# A helical minibinder at the surface of MGME1

The starting design was an 86-residue helical minibinder set against the human mitochondrial exonuclease MGME1 (UniProt Q9BQP7). All structures and binding effects here were computed, and only experiments could confirm them.

Target sequence: VPQNWFPIFNPERSDKPNASDPSVPLKIPLQRNVIPSVTRVLQQTMTKQQVFLLERWKQRMILELGEDGFKEYTSNVFLQGKRFHEALESILSPQETLKERDENLLKSGYIESVQHILKDVSGVRALESAVQHETLNYIGLLDCVAEYQGKLCVIDWKTSEKPKPFIQSTFDNPLQVVAYMGAMNHDTNYSFQVQCGLIVVAYKDGSPAHPHFMDAELCSQYWTKWLLRLEEYTEKKKNQ

Starting binder sequence: SPLEELLKEIEYLLKAVEWLLKEAEELYKKGDPELALYLARMALDFAEEAARLAEETGNPELIRRAKELIERAKELIEEIERALKK

Predicted complex (target, then binder):
Amino acid sequence: VPQNWFPIFNPERSDKPNASDPSVPLKIPLQRNVIPSVTRVLQQTMTKQQVFLLERWKQRMILELGEDGFKEYTSNVFLQGKRFHEALESILSPQETLKERDENLLKSGYIESVQHILKDVSGVRALESAVQHETLNYIGLLDCVAEYQGKLCVIDWKTSEKPKPFIQSTFDNPLQVVAYMGAMNHDTNYSFQVQCGLIVVAYKDGSPAHPHFMDAELCSQYWTKWLLRLEEYTEKKKNQ
Amino acid sequence: SPLEELLKEIEYLLKAVEWLLKEAEELYKKGDPELALYLARMALDFAEEAARLAEETGNPELIRRAKELIERAKELIEEIERALKK
Repeated sequence: VPQNWFPIFNPERSDKPNASDPSVPLKIPLQRNVIPSVTRVLQQTMTKQQVFLLERWKQRMILELGEDGFKEYTSNVFLQGKRFHEALESILSPQETLKERDENLLKSGYIESVQHILKDVSGVRALESAVQHETLNYIGLLDCVAEYQGKLCVIDWKTSEKPKPFIQSTFDNPLQVVAYMGAMNHDTNYSFQVQCGLIVVAYKDGSPAHPHFMDAELCSQYWTKWLLRLEEYTEKKKNQ
Repeated sequence: SPLEELLKEIEYLLKAVEWLLKEAEELYKKGDPELALYLARMALDFAEEAARLAEETGNPELIRRAKELIERAKELIEEIERALKK
């Protein structure tokens, strides 16, 4: 139980997807600052078991691919993820030149993988947009805020080279989403709030993407875990 | 001794798998069967690695423990998969 509990939702904000529909999604720029990012907090508060298992996976990959092969593999995964996010931002932005700009980006298996999800996505409110929690002092860069099947969600896009992701999924993906959600709900750059989350895993071979929907109750449960991780991070930094 | 260090490494791996299964079971109870399934599948993969390493040592207690974790992981995976199809 965290000692300094803070609500994930803001009672002063409307939770309705409503009348202030901007024609262009928000894209708040990420600014340099000294407060920690969500991903840094999560990386530095992994348990010893979590670290051990991730290092074990790395050892297996290095054994199979060699050190140079593993380095190339991780670089390609990073590049493919970056290109996937760029393609999604382009697809979800209102642009007249989409087809010219994105021809190579649109021909990826990852984009094929998410087509059935994109049919259910509408009302895009934010893309690749910075969030900051001014009270809890953390920052993040969320992928997307949009309606999914009629519910406004913070949406996080993940890539996997396998149809059922294994080691490339982090244990903490839901914590990342709710941390962004809680920050956005209390960030003065935003005038609305979001109560649901969606994690979408896209596959390199084009297999149908796997959606992981989190309703408000599940998000609240993960919010409590996020607050504990943030508290742990803060305590570690005090002792440094 | 090198054998003693390998046995300790296998012991740590088995404890990490047990931790992962406990996390998966908790998530399943708390209503996140999809993340629970991912963790259970990861636990199975590492338990199978632990079994292969334990077989190389010939240590019957480590082998038995690894096999028990494999079965526990398989049972959890099957239960979660049934729940997700409903």

Binder helix 1 laid Y12, L13, A16 and W19 along the target helix bearing F52 and L53, with W19 also reaching target F171. In the following loop, binder D32 hydrogen-bonded to target H212 and Y222. Helix 2 covered target P165, I167, F171 and P174, while its acidic D45 and E49 met the target's R56/R60 pair.

## The helix faces toward target F52, L53 and R56

Summary for A16I/Y38W/F46L: a predicted neutral change from the starting design. Binder I16 added target Q49 to its contacts, and binder W38 added target T170. Binder L46 kept target L53 but lost the ring's reach to R56 and R60, and binder D45 lost its salt bridge. Gains and losses may have cancelled, and the starting design stayed.

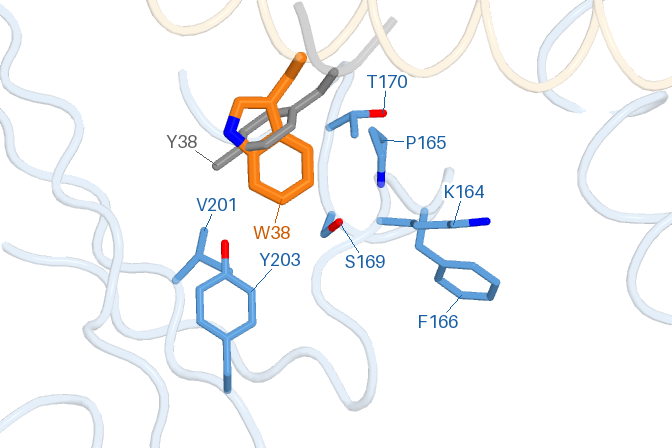
Y38W, with the old side chain gray, the new one orange, and target residues including P165, F166 and T170 blue. Each close-up shows one of several predicted models, with close polar atoms joined by dashes; a bond that most other predictions lack is treated as absent in the text.

The A16I/E23Y/F46L variant was predicted to be strongly destabilizing for binding. Binder E23, in helix 1, had lacked a steady partner, and the variant could not be placed reliably, so contacts offered no explanation.

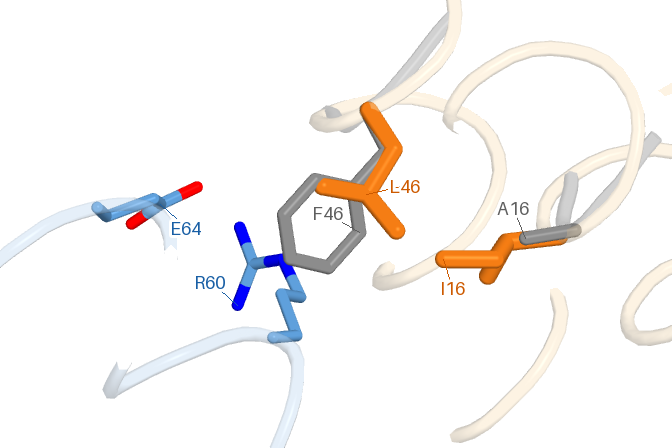
F46L and A16I with target R60 and E64, the old binder overlaid on the new pose.

For E9D, the computed verdict was inconsequential. The shorter acid in helix 1 kept the salt bridge to target R56, suggesting that either length could present the charge. The mutation was not kept.

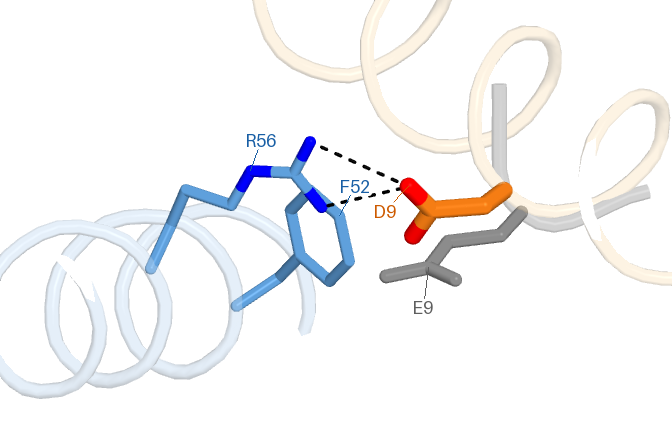
E9D with target F52 and R56.

Summary for A16I/M42L/F46L: a large predicted setback. Binder M42 had rested against target I167, but the variant had no dependable pose to compare. Branched leucine may have fitted less well than flexible methionine, or A16I/F46L may have needed the Y38W that accompanied it earlier.

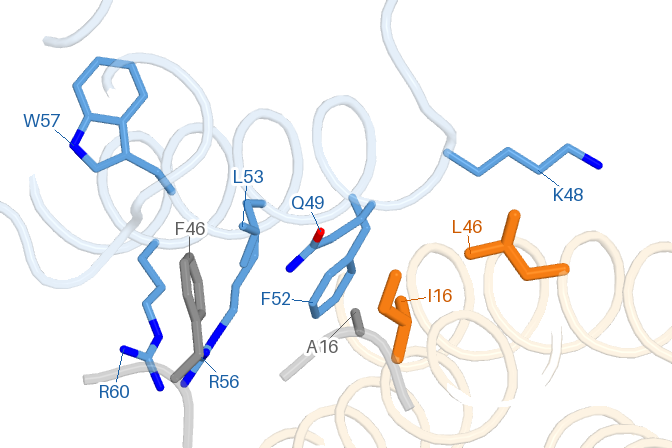
A16I and F46L with target residues including Q49, F52, L53, R56 and R60.

## The end of helix 1 and the loop

Changing one residue, E23L, was modelled as strongly destabilizing for binding. The binding geometry became uncertain, although the glutamate had held no lasting target contact. Since tyrosine here had also accompanied a large loss, the position may have needed charge or high polarity, for reasons the contacts did not reveal.

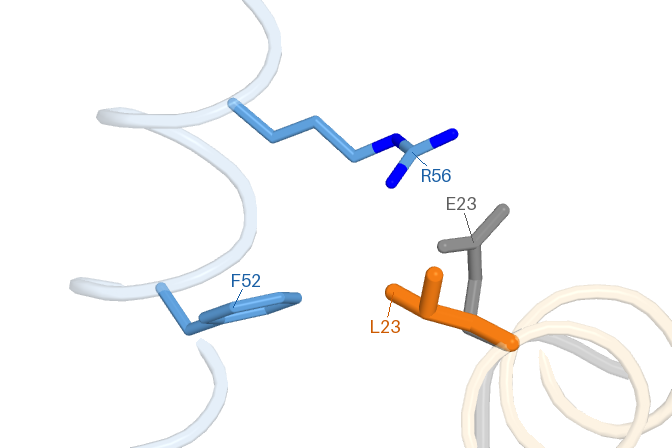
E23L with target F52 and R56, the old binder overlaid on the new pose.

For K30M, the computed verdict was highly beneficial. At the end of helix 1, lysine had only grazed target L218 and Q221. Methionine nestled against target Q221, Y222 and K225 and made a backbone hydrogen bond to Q221, while binder E26 gained a salt bridge to target K225. An uncharged chain probably packed better here and removed a positive charge near that target lysine. This became the best design so far.

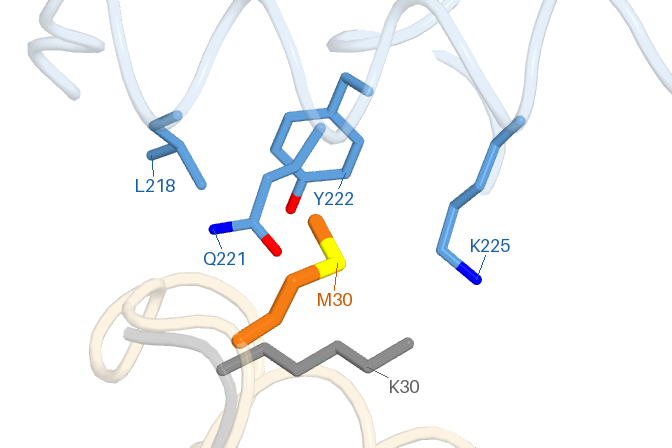
K30M with target L218, Q221, Y222 and K225.

Summary for E23Y/M30R: a large predicted setback from the K30M design. No trustworthy pose emerged. Arginine restored a positive charge where binder M30 had met target K225, but binder E23 was replaced too, so neither mutation could be blamed alone.

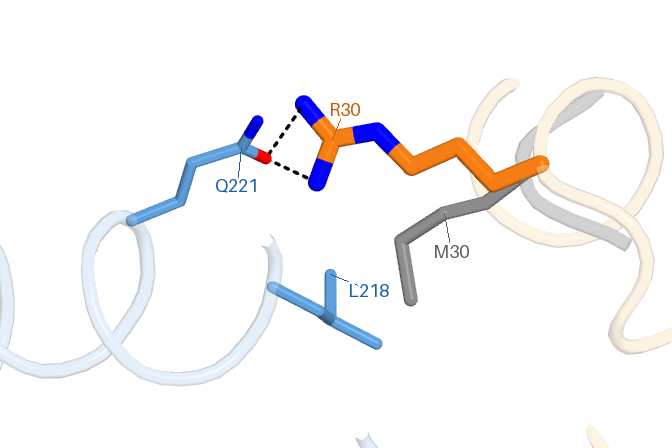
M30R with target L218 and Q221, the old binder overlaid on the new pose.

The A16N/M30T/G31I variant was predicted to destabilize binding severely. Its placement was unresolved, leaving several possible causes. Asparagine brought polarity to a largely hydrophobic contact, threonine lacked methionine's reach, and isoleucine may have strained the loop where glycine had skimmed target L218.

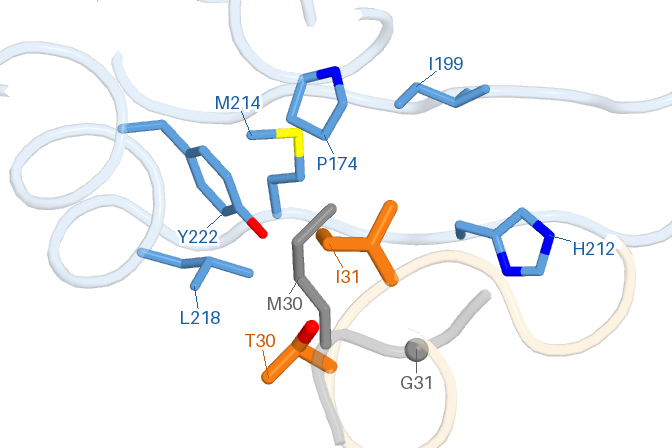
G31I and M30T with target residues including H212, L218 and Y222, the old binder overlaid on the new pose.

## Along the two contact helices

For L35Y/E49D, the computed verdict was beneficial. In helix 2, Y35 kept leucine's contact with target P174, added target H212, and hydrogen-bonded to the backbone of target T170. Binder D49 preserved the salt bridges to target R56 and R60. Tyrosine's ring and hydroxyl offered a plausible explanation, although neither mutation was tested alone. Both joined K30M in the best design so far.

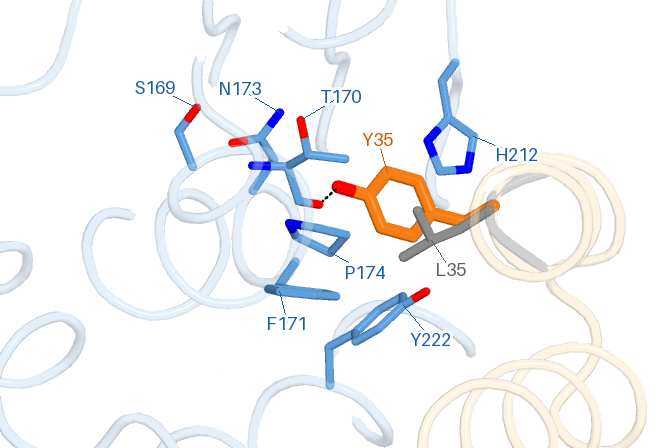
L35Y with target residues including T170, P174 and H212.

Summary for W19N/D32F: a large predicted setback. Binder W19 had spread across target T47, Q49, Q50 and F171, whereas asparagine offered only a hydrogen bond to Q49. Binder F32 lay against target H212, F213, M214 and L218 but lost aspartate's hydrogen bonds. Binder E26 and M30 also lost contacts. The new packing apparently could not make up for these losses.

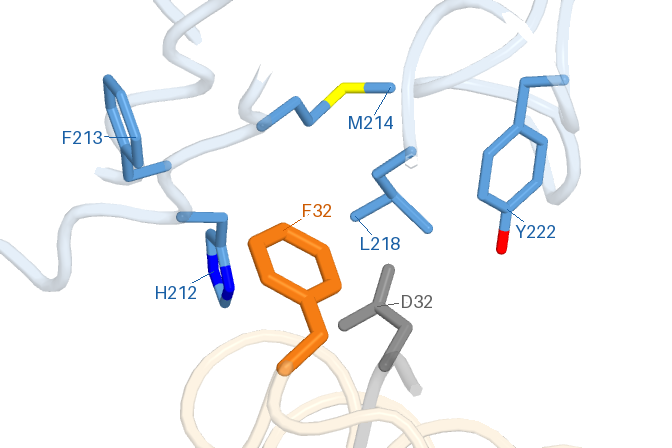
D32F with target H212, F213, M214, L218 and Y222.

The E9L variant was modelled as strongly destabilizing for binding. Binder E9 had by then only brushed target F52 and R56. Leucine instead met target R60 in a shifted pose that pulled binder Y12 and L13 off target F52 and put binder K8 near the like-charged target R56. Given that aspartate had been tolerated, an acid here may have helped keep helix 1 aligned.

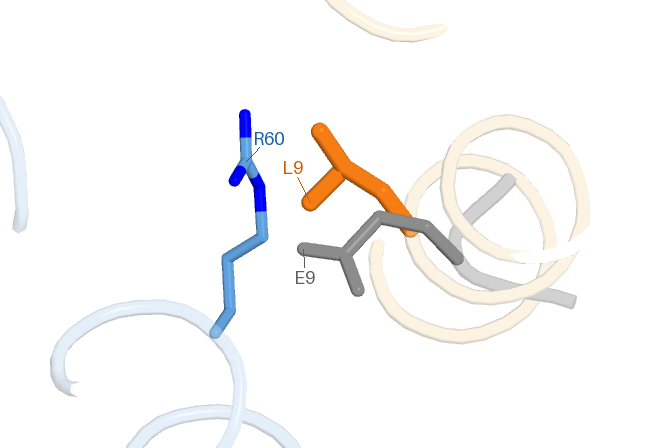
E9L with target R60, the old binder overlaid on the new pose.

## The loop and the start of helix 2

For E34W/Y38W, the computed verdict was beneficial. Binder W34 retained a hydrogen bond to target H210 and spread over the target's strand residues V201, H210 and H212. Binder W38 gave up tyrosine's hydrogen bond to target T170 but touched both T170 and P165. The broad rings probably buried more surface, though their separate contributions were unknown. Both were carried forward.

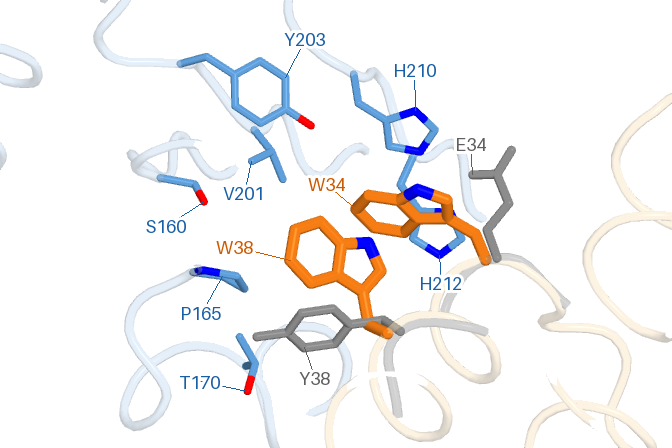
E34W and Y38W with target residues including P165, T170, V201, H210 and H212.

Summary for G31M/D32N: a large predicted setback. Binder M31 found no steady partner, while N32 lost aspartate's hydrogen bonds to target H212 and Y222. Binder M30 lost its backbone hydrogen bond as well. The loop may have depended on glycine's flexibility, aspartate's charge, or both.

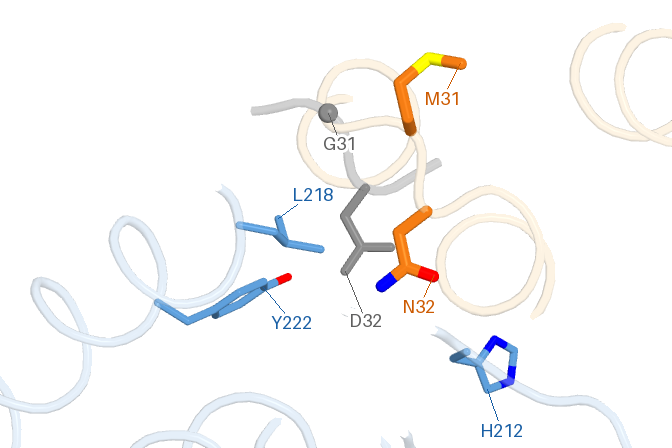
D32N and G31M with target H212, L218 and Y222.

The Y35W/L39W variant was predicted to be neutral for binding. Compared with tyrosine in the best design so far, binder W35 added target I199, H212 and a hydrogen bond to the T170 backbone. Binder W39 met target F171 as leucine had, and binder W38 traded target P165 for F166. The extra contacts brought no evident gain, and neither mutation was kept.

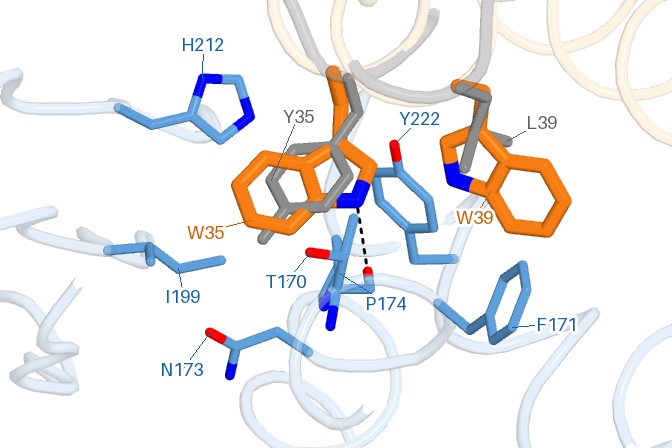
Y35W and L39W with target residues including T170, F171, P174, I199 and H212.

## The whole interface

The best design overall carried K30M/E34W/L35Y/Y38W/D49 substitutions, the last being E49D. It was predicted to bind far better than the start, with a confidently modelled interface.

Final binder sequence: SPLEELLKEIEYLLKAVEWLLKEAEELYKMGDPWYALWLARMALDFAEDAARLAEETGNPELIRRAKELIERAKELIEEIERALKK

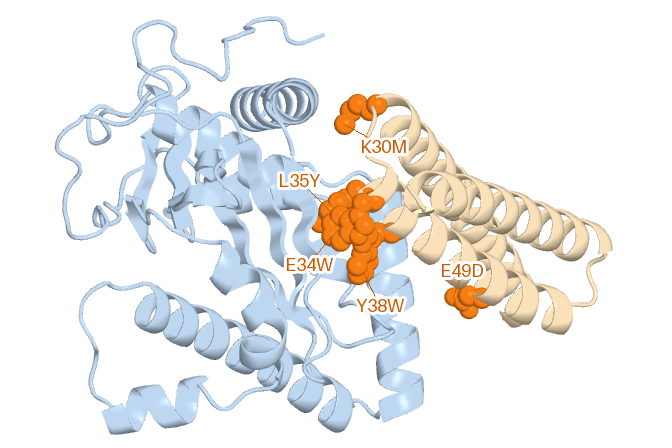
The final complex, with the target pale blue, the binder pale orange, and side chains changed from the start as orange spheres.

The predictions favored a hydrophobic binder face, with Y12, L13, A16, W19, L20 and F46 around target F52 and L53, and binder L39 and M42 against target F171. They also favored methionine at binder position 30 against target Q221, Y222 and K225, the only gain traced to a single mutation. Aromatics at binder positions 34, 35 and 38 suited the target's strand and loop surface, though further enlargement at 35 and 39 made little difference.

The favored binder kept acids around this face: E26 for target K225, D32 for target H212 and Y222, and D45 and D49 for the target's arginine patch. The predictions argued against hydrophobic replacements for binder E9 or E23, however little those residues touched. From combined mutations only, they also discouraged altering the binder's G31–D32 loop or giving up W19 or M30.